The target is a GIY-YIG catalytic domain-containing protein.

Target sequence: MTINELTPKPTVKLQFKLVSFKTVPQENGCYILTTFDNTILYIGLATNLNKRFKQHLDNPEKTNPTSEGKAIWFYFTTFDPRNLQKLERTWLNQFSDKHGRLPILNKVNSPIG

Starting antibody Fv, numbered sequentially along each chain: VH: QVQLQESGPGLVKPSETLSLTCTVSGFSVDDYSLHWVRQAPGKGLEWLGVIYSEGNTRYNTPFTSRLTISVDTSKNQFSLKLSSVTAADTAVYYCAREELRAFDHWGQGTLVTVSS VL: EIVLTQSPDFQSVTPKEKVTITCRASQSVESYLHWYQQKPDQSPKLLIKHATELVSGIPSRFSGSGSGTDFTLTINSLEAEDAATYYCQQSNRYPYTFGQGTKLEIK

Folding the sequences together gives this model.
Amino acid sequence: MTINELTPKPTVKLQFKLVSFKTVPQENGCYILTTFDNTILYIGLATNLNKRFKQHLDNPEKTNPTSEGKAIWFYFTTFDPRNLQKLERTWLNQFSDKHGRLPILNKVNSPIG
Amino acid sequence: QVQLQESGPGLVKPSETLSLTCTVSGFSVDDYSLHWVRQAPGKGLEWLGVIYSEGNTRYNTPFTSRLTISVDTSKNQFSLKLSSVTAADTAVYYCAREELRAFDHWGQGTLVTVSS
Amino acid sequence: EIVLTQSPDFQSVTPKEKVTITCRASQSVESYLHWYQQKPDQSPKLLIKHATELVSGIPSRFSGSGSGTDFTLTINSLEAEDAATYYCQQSNRYPYTFGQGTKLEIK
């Protein structure tokens, strides 16, 4: 499943890198981590997209390669704070309906440590 | 102003549990990845583990069976428990905040001595 | 686990000299390599992040270079207050690891 198959589509695309940090707004929204070819790796929400972006950059498990590829793109949309969970759930349900699972990075913490 | 402060007993008996608390101010424990690092007397720095803003943890391999890191958002604190301690666990223990993959703020450190 | 090896372990240095400390990683850490200064009885202090980025408030005589596996901390024109132990640290993957440290003393 790629980013273009989601409804509604996120409209802002940034590199998932330190250079993008200052461009990510301090606003409520939902976001998606994808590979270079837009394979969906993670779907989330944040009350502060800028803080959440930084938190994920701090996590090698979000930045390191997976069996489905490496997170390259950070897609997001700012959204009404009262409806963040509804949008996130909408995207997660669309993914699950197609794949029968959550995105690979949405799993509960892996037992590595 | 960002500050971290370790607290807890300075003396722990062998086989018991070492328990430390890091109290933070100037930021919320929910907004950062927070770490414990220790340093045995006269030795280098050793990373123990991390707790994420989501509450997930990762521990350094030698500590996976003995270490618990937890957070108390109501008190703006996070804590370390290390069970079954020996003299090898004698060290200065630091809490640290991670920002953009680096430890930008550290507590002052607290010495914990494991002695019978 | 990624092993970081610093060189030298110890160096006694005259003020105003240029000091170079190296850190070699057993596998690539990309740019996720950071340098800390630790003075006696103090906590570590971040000097350089992401291999080359000088932290705000750190004197410009400190600089970092490298990427991948080979990294260098440089102190141009050493000052007396720079006597400390210096550590490199990688955050490319868990477990995070530190170099063994380099102790600088003033002659």

All structures and binding changes described here are computed predictions rather than measurements.

## Trial 1: heavy-chain N56T

Relative to the starting design, heavy-chain N56T is predicted to bind about the same. The asparagine, in CDR-H2, only grazes target N109, and threonine finds no steady partner, so there seems to be little at stake. Elsewhere, heavy-chain R101 stops packing against target L57. The starting design remains the current lead.

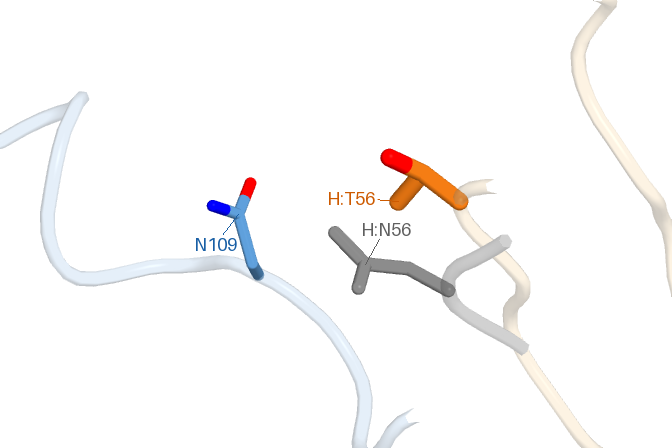
Heavy-chain N56T near target N109, with the old side chain gray, the new one orange and the target blue. Only one of the repeated predictions is pictured each time, with dashes for its possible hydrogen bonds; only those that persist from model to model count as bonds in the text.

## Trial 2: heavy-chain N56R

The prediction for heavy-chain N56R is a neutral change. Arginine trades the faint contact with target N109 for a position near target K62. Like charges repel, but flexible side chains at the edge of an interface may tolerate the proximity. The replacement is not kept.

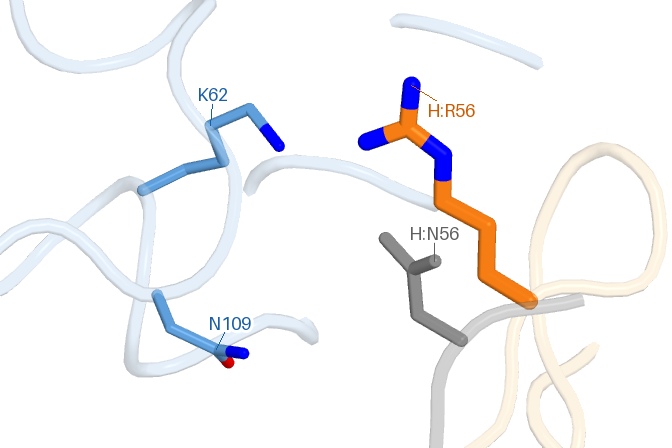
Heavy-chain N56R with target K62 and N109.

## Trial 3: heavy-chain L100F

As modelled, the heavy-chain L100F mutant looks like an improvement, and it becomes the current lead. In CDR-H3, leucine lies against target L18, F21 and K54 while its backbone hydrogen-bonds to target D58. Phenylalanine keeps the same partners, although heavy-chain R101 loses its packing against target L57. The gain plausibly comes from fit: a broad aromatic ring can cover more of a patch formed by hydrophobic side chains and the hydrocarbon stem of a lysine.

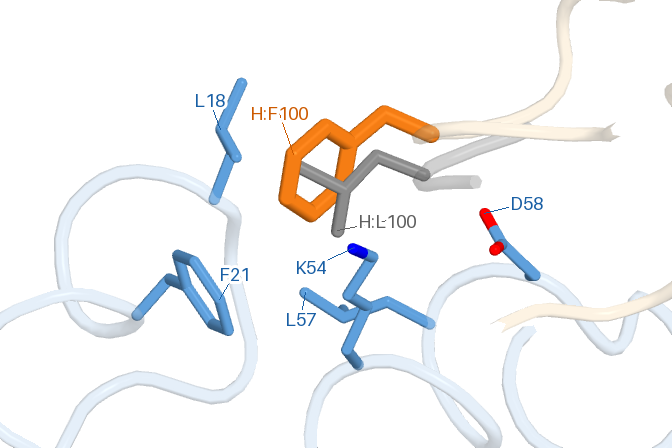
Heavy-chain L100F among target L18, F21, K54, L57 and D58.

## Trial 4: light-chain Y96W

Once light-chain Y96W is in the sequence, affinity is expected to be far lower than the current lead's. The CDR-L3 tyrosine rests on target P60 and hydrogen-bonds to the backbone of target D58. With tryptophan, no reliable binding arrangement emerges, so the cause is uncertain. Its larger ring system, which lacks the hydroxyl, may not fit the same space. Tyrosine stays.

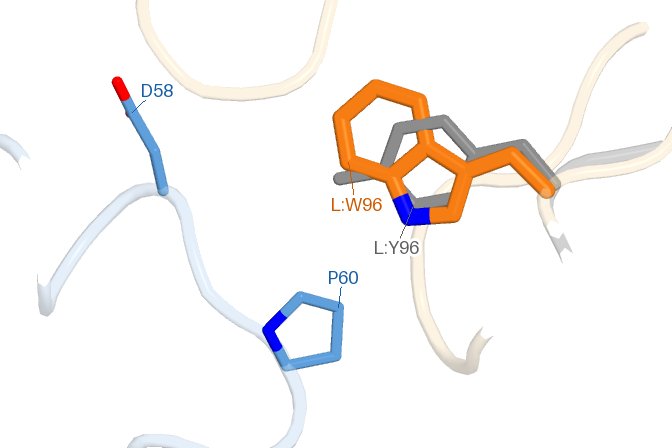
Light-chain Y96W with target D58 and P60.

## Trial 5: heavy-chain R58L

In this model, heavy-chain R58L appears to leave the antibody worse at binding the target. The CDR-H2 arginine packs against target E61 and S110, forming a salt bridge with the first and a hydrogen bond with the second. Leucine, shorter and uncharged, merely brushes target E61 and N109.

Losing these polar bonds is a likely cause, though heavy-chain Y32 also loses its packing against target K54, and heavy-chain E54 its salt bridge to target R52. Arginine is retained.

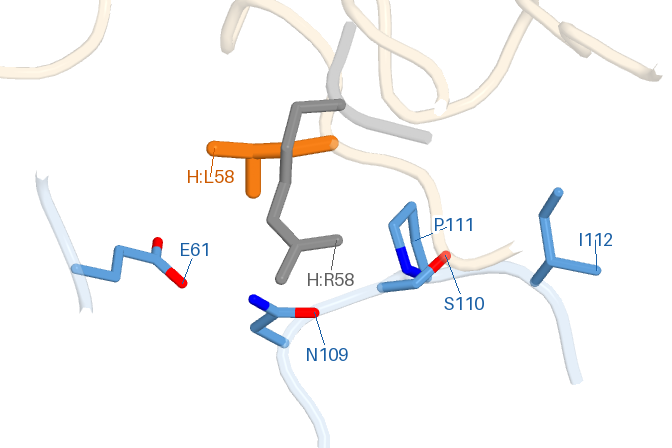
Heavy-chain R58L beside target E61 and the stretch from N109 to I112.

## Trial 6: heavy-chain R101M

Following heavy-chain R101M, the target is predicted to be bound far more weakly than by the current lead. This CDR-H3 arginine hydrogen-bonds to target T63 and the backbone of target L57, lies against target D58 and P60, and bonds to that aspartate through its own backbone. The methionine variant cannot be placed with confidence and is dropped. Methionine offers length but no side-chain hydrogen-bond donors, suggesting that packing alone is insufficient here.

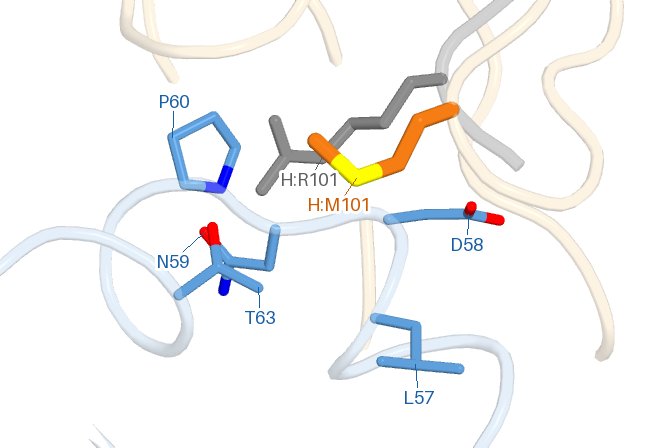
Heavy-chain R101M with target L57, D58, P60 and T63.

## Trial 7: heavy-chain Y59R

Relative to the current lead, heavy-chain Y59R is expected to bind about the same. Neither tyrosine nor arginine holds a lasting target contact from this CDR-H2 position, which probably explains why the added charge matters so little. The current lead is unchanged.

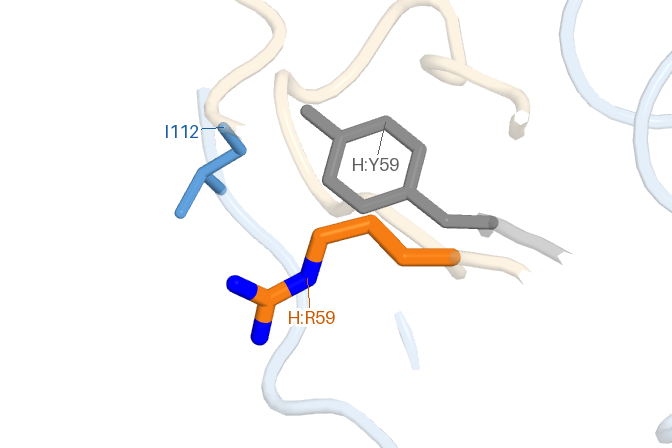
Heavy-chain Y59R with target I112.

## Trial 8: heavy-chain R101N

The computed outcome for heavy-chain R101N is a large setback, and the replacement is discarded. No dependable complex is obtained, so its contacts are unknown. Asparagine can donate hydrogen bonds, but it is neutral and probably too short to span target L57 and T63 as arginine does. Taken with methionine, it suggests that the site needs both reach and a polar, perhaps charged, tip.

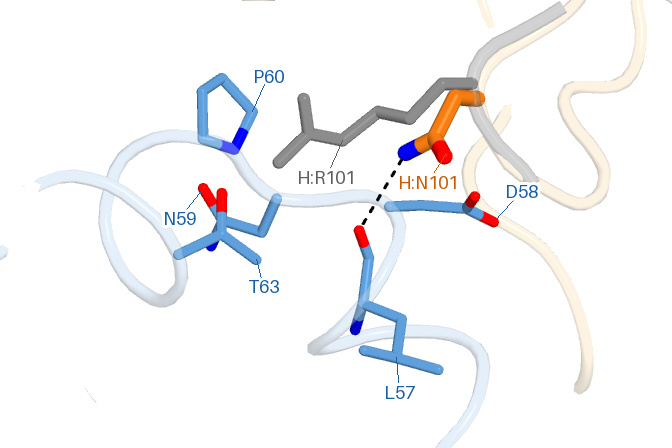
Heavy-chain R101N with target L57, D58, P60 and T63.

## Trial 9: heavy-chain S53T

The heavy-chain S53T mutant looks like an even trade in the prediction. The CDR-H2 serine hydrogen-bonds to target Q55. Threonine preserves the hydroxyl and the bond, and its extra bulk meets target R52. The added contact brings no evident benefit, so serine stays.

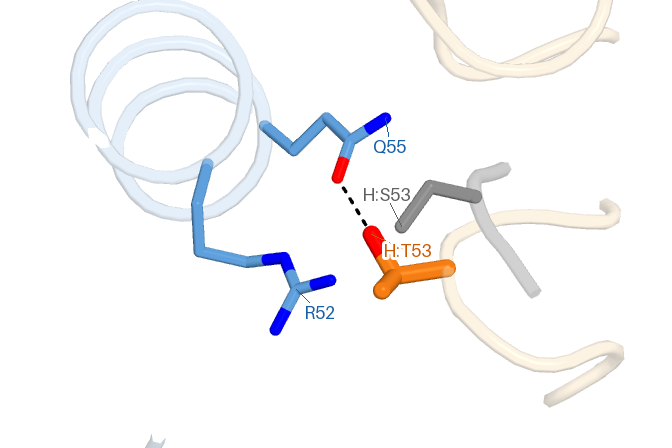
Heavy-chain S53T beside target R52 and Q55.

## Trial 10: light-chain S91W

With light-chain S91W in place, predicted affinity is far lower. The small CDR-L3 serine makes only glancing contact with target P60, and the tryptophan variant has no trustworthy bound structure. One possibility is that the bulky ring crowds neighbouring binding loops, since a residue with little target contact may still have little room. The replacement is rejected.

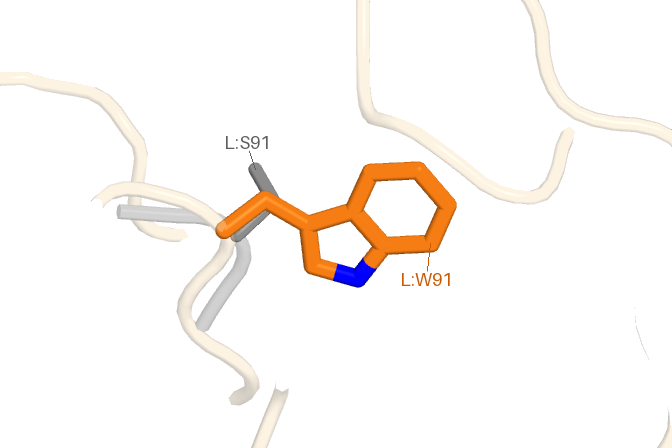
Light-chain S91W, with no target residue close enough to be drawn.

## Trial 11: light-chain R93S

In this model, light-chain R93S appears to leave binding no better or worse. Arginine and serine both skim target P60 and N64 from CDR-L3, so the long charged side chain seems dispensable. Light-chain Y96 also loses its hydrogen bond to the backbone of target D58, without apparent cost. The replacement is not carried forward.

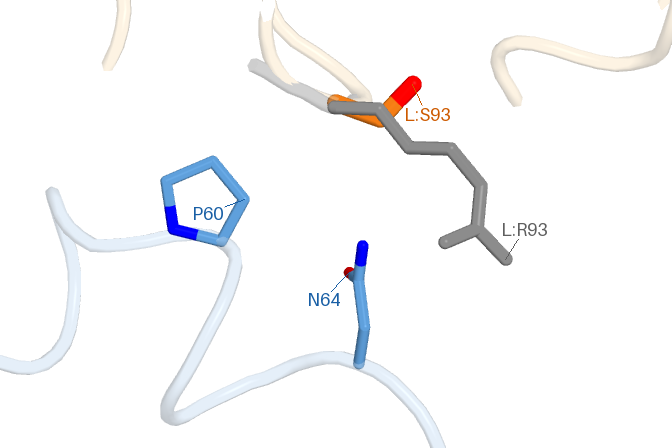
Light-chain R93S near target P60 and N64.

## Trial 12: light-chain Y96Q

Following light-chain Y96Q, modelled binding is far worse than that of the current lead. Glutamine makes no steady contact, giving up both the packing against target P60 and the bond to the backbone of target D58. New packing by heavy-chain S53 and R101, against target Q55 and T63 respectively, does not compensate.

Because the same hydrogen bond disappears harmlessly in trial 11, the tyrosine ring is probably the more important feature, and the tryptophan result suggests that its size matters too. Tyrosine is retained.

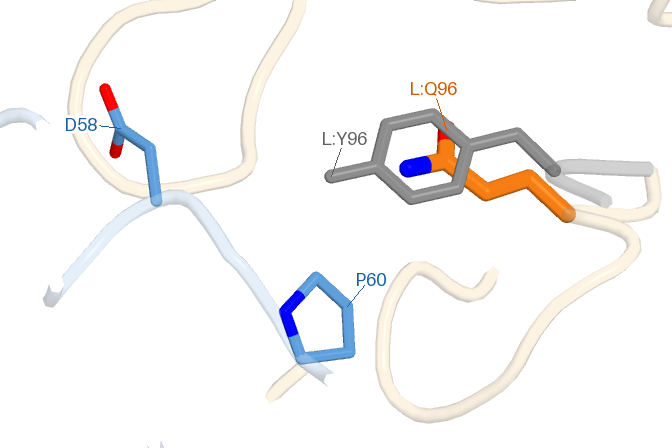
Light-chain Y96Q with target D58 and P60.

## Trial 13: heavy-chain Y32E

Compared with the current lead, heavy-chain Y32E is predicted to bind about equally well. In CDR-H1, tyrosine leans against target K54, whereas glutamate forms a salt bridge with it. A lysine offers both a nonpolar stem and a charged tip, and the two ways of engaging it seem comparable here. Tyrosine stays.

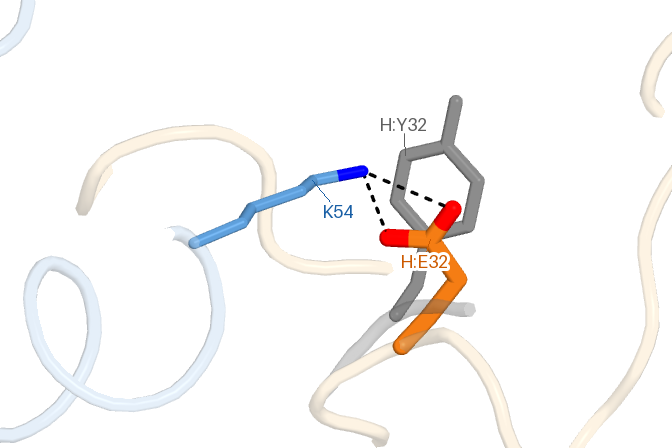
Heavy-chain Y32E beside target K54.

## Trial 14: heavy-chain S53P

For heavy-chain S53P, the computed result is a neutral change. Proline has no hydroxyl and exchanges serine's hydrogen bond to target Q55 for packing against the same residue. Together with threonine, it suggests that this position accepts small side chains with or without the bond. The current lead stands.

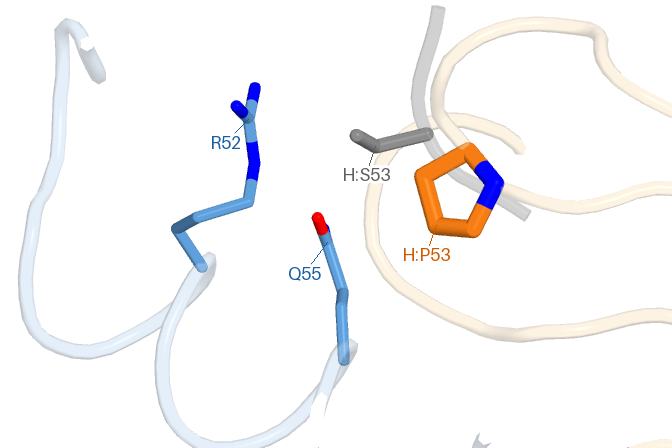
Heavy-chain S53P with target R52 and Q55.

## Trial 15: heavy-chain Y59V

As modelled, the heavy-chain Y59V mutant looks like neither a gain nor a loss. Valine, like tyrosine and arginine before it, has no stable target partner, consistent with a position outside the working interface. Heavy-chain Y32 loses its packing against target K54 with no evident penalty. The replacement is set aside.

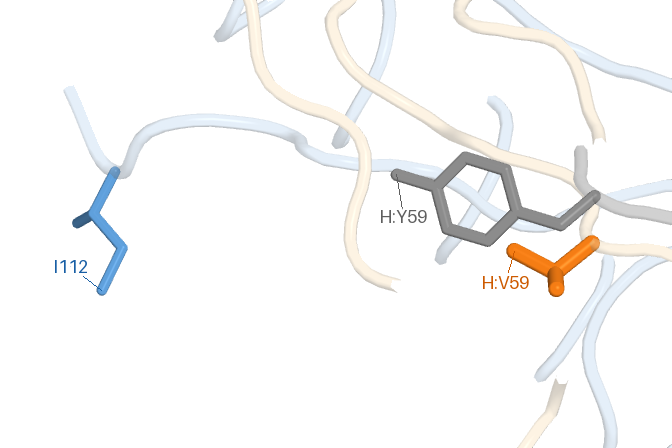
Heavy-chain Y59V with target I112.

## Trial 16: heavy-chain S33N

Once heavy-chain S33N is in the sequence, predicted affinity is higher. The CDR-H1 serine scarcely reaches target Q55 and D58. Asparagine extends farther, packing against target Q55 and hydrogen-bonding to both its side chain and its backbone. An amide, able to donate and accept hydrogen bonds, seems well suited to this polar helical surface.

The surroundings also shift and may contribute. Heavy-chain Y32 gains a backbone hydrogen bond to target Q55, while heavy-chain S53 exchanges its bond to that residue for packing against target R52. Heavy-chain Y52 loses its bond to target N59. A like-charge pairing between heavy-chain E98 and target D58 disappears, and another appears between heavy-chain E54 and target E88. The current lead now carries heavy-chain S33N+L100F.

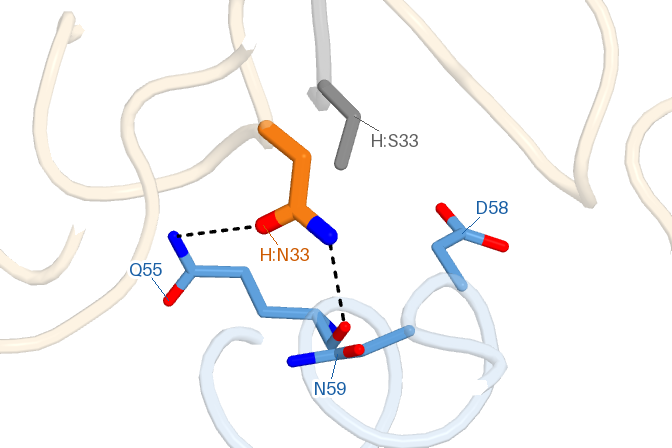
Heavy-chain S33N among target Q55, D58 and N59.

## Trial 17: heavy-chain E98T

In this model, heavy-chain E98T appears to make the antibody better at binding the target. The CDR-H3 glutamate lies against target D58, placing one acid beside another. Threonine removes the negative charge and hydrogen-bonds to the aspartate, a likely source of the gain.

Nearby, heavy-chain N33 gains a hydrogen bond to target D58 but stops packing against target Q55. Heavy-chain Y52 recovers its bond to target N59, and heavy-chain S53 no longer rests on target R52. A backbone bond to target Q55 passes from heavy-chain Y32 to heavy-chain D31. The replacement joins the current lead.

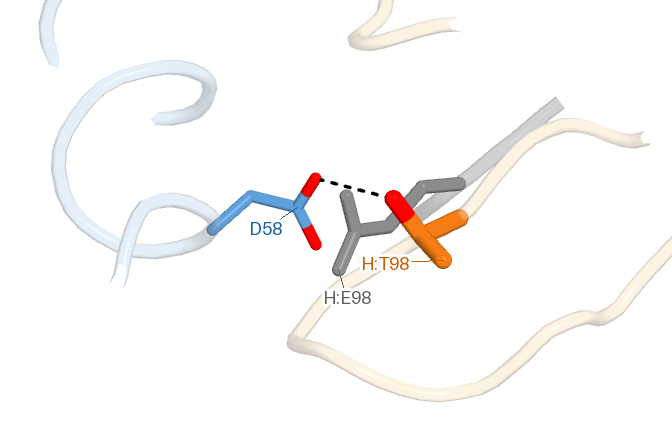
Heavy-chain E98T beside target D58.

## Trial 18: heavy-chain N33E

Following heavy-chain N33E, the target is expected to be bound far more weakly than by the current lead. Asparagine hydrogen-bonds to target D58 and the backbone of target Q55, whereas glutamate only presses against the aspartate. A carboxylate cannot donate those bonds and probably brings back charge repulsion. The bond from heavy-chain T98 to target D58 also goes, as does that from the heavy-chain D31 backbone to target Q55. Added packing of heavy-chain R101 against target T63 does not offset the losses, and asparagine stays.

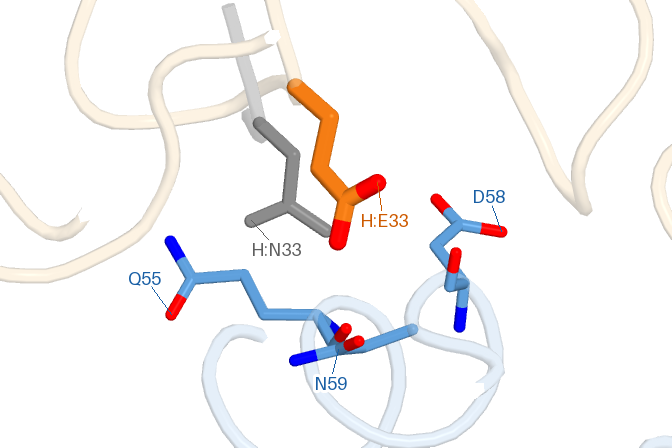
Heavy-chain N33E with target Q55, D58 and N59.

## The resulting design

The best design overall carries heavy-chain S33N+E98T+L100F. It is predicted to bind far better than the starting antibody, and its interface is modelled with confidence.

Final sequence: VH: QVQLQESGPGLVKPSETLSLTCTVSGFSVDDYNLHWVRQAPGKGLEWLGVIYSEGNTRYNTPFTSRLTISVDTSKNQFSLKLSSVTAADTAVYYCARTEFRAFDHWGQGTLVTVSS VL: EIVLTQSPDFQSVTPKEKVTITCRASQSVESYLHWYQQKPDQSPKLLIKHATELVSGIPSRFSGSGSGTDFTLTINSLEAEDAATYYCQQSNRYPYTFGQGTKLEIK

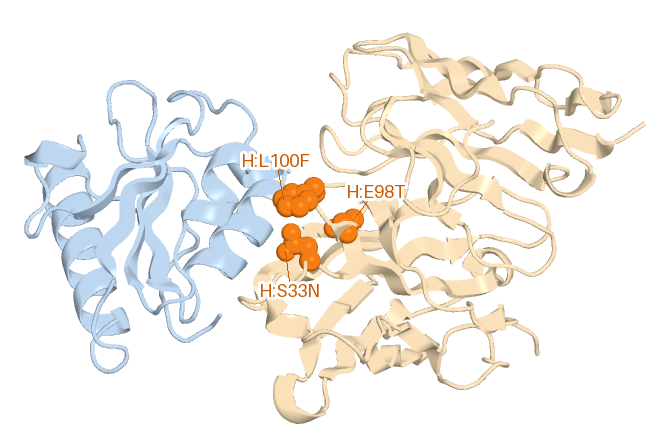
The whole final complex, with the target pale blue, the antibody pale orange and the side chains that differ from the start as orange spheres.

## What the target wants from a binder

The predictions favor neutral hydrogen-bond donors around target Q55 and D58, supplied by asparagine at heavy-chain 33 and threonine at heavy-chain 98. They also prefer phenylalanine to leucine at heavy-chain 100, against target L18 and K54.

Several original residues appear to carry the interface alongside these. Heavy-chain R101 provides the reach and donors to link target L57 and T63, heavy-chain R58 pairs its charge with target E61, and light-chain Y96 sets a suitably sized ring against target P60. By contrast, heavy-chain 32, 53, 56 and 59 and light-chain 93 tolerate the replacements tried, with no predicted gain.

The predictions argue against acidic side chains facing target D58, against giving up either heavy-chain arginine at 58 or 101, and against tryptophan at light-chain 91. At light-chain 96, they disfavor both enlarging the ring and removing it.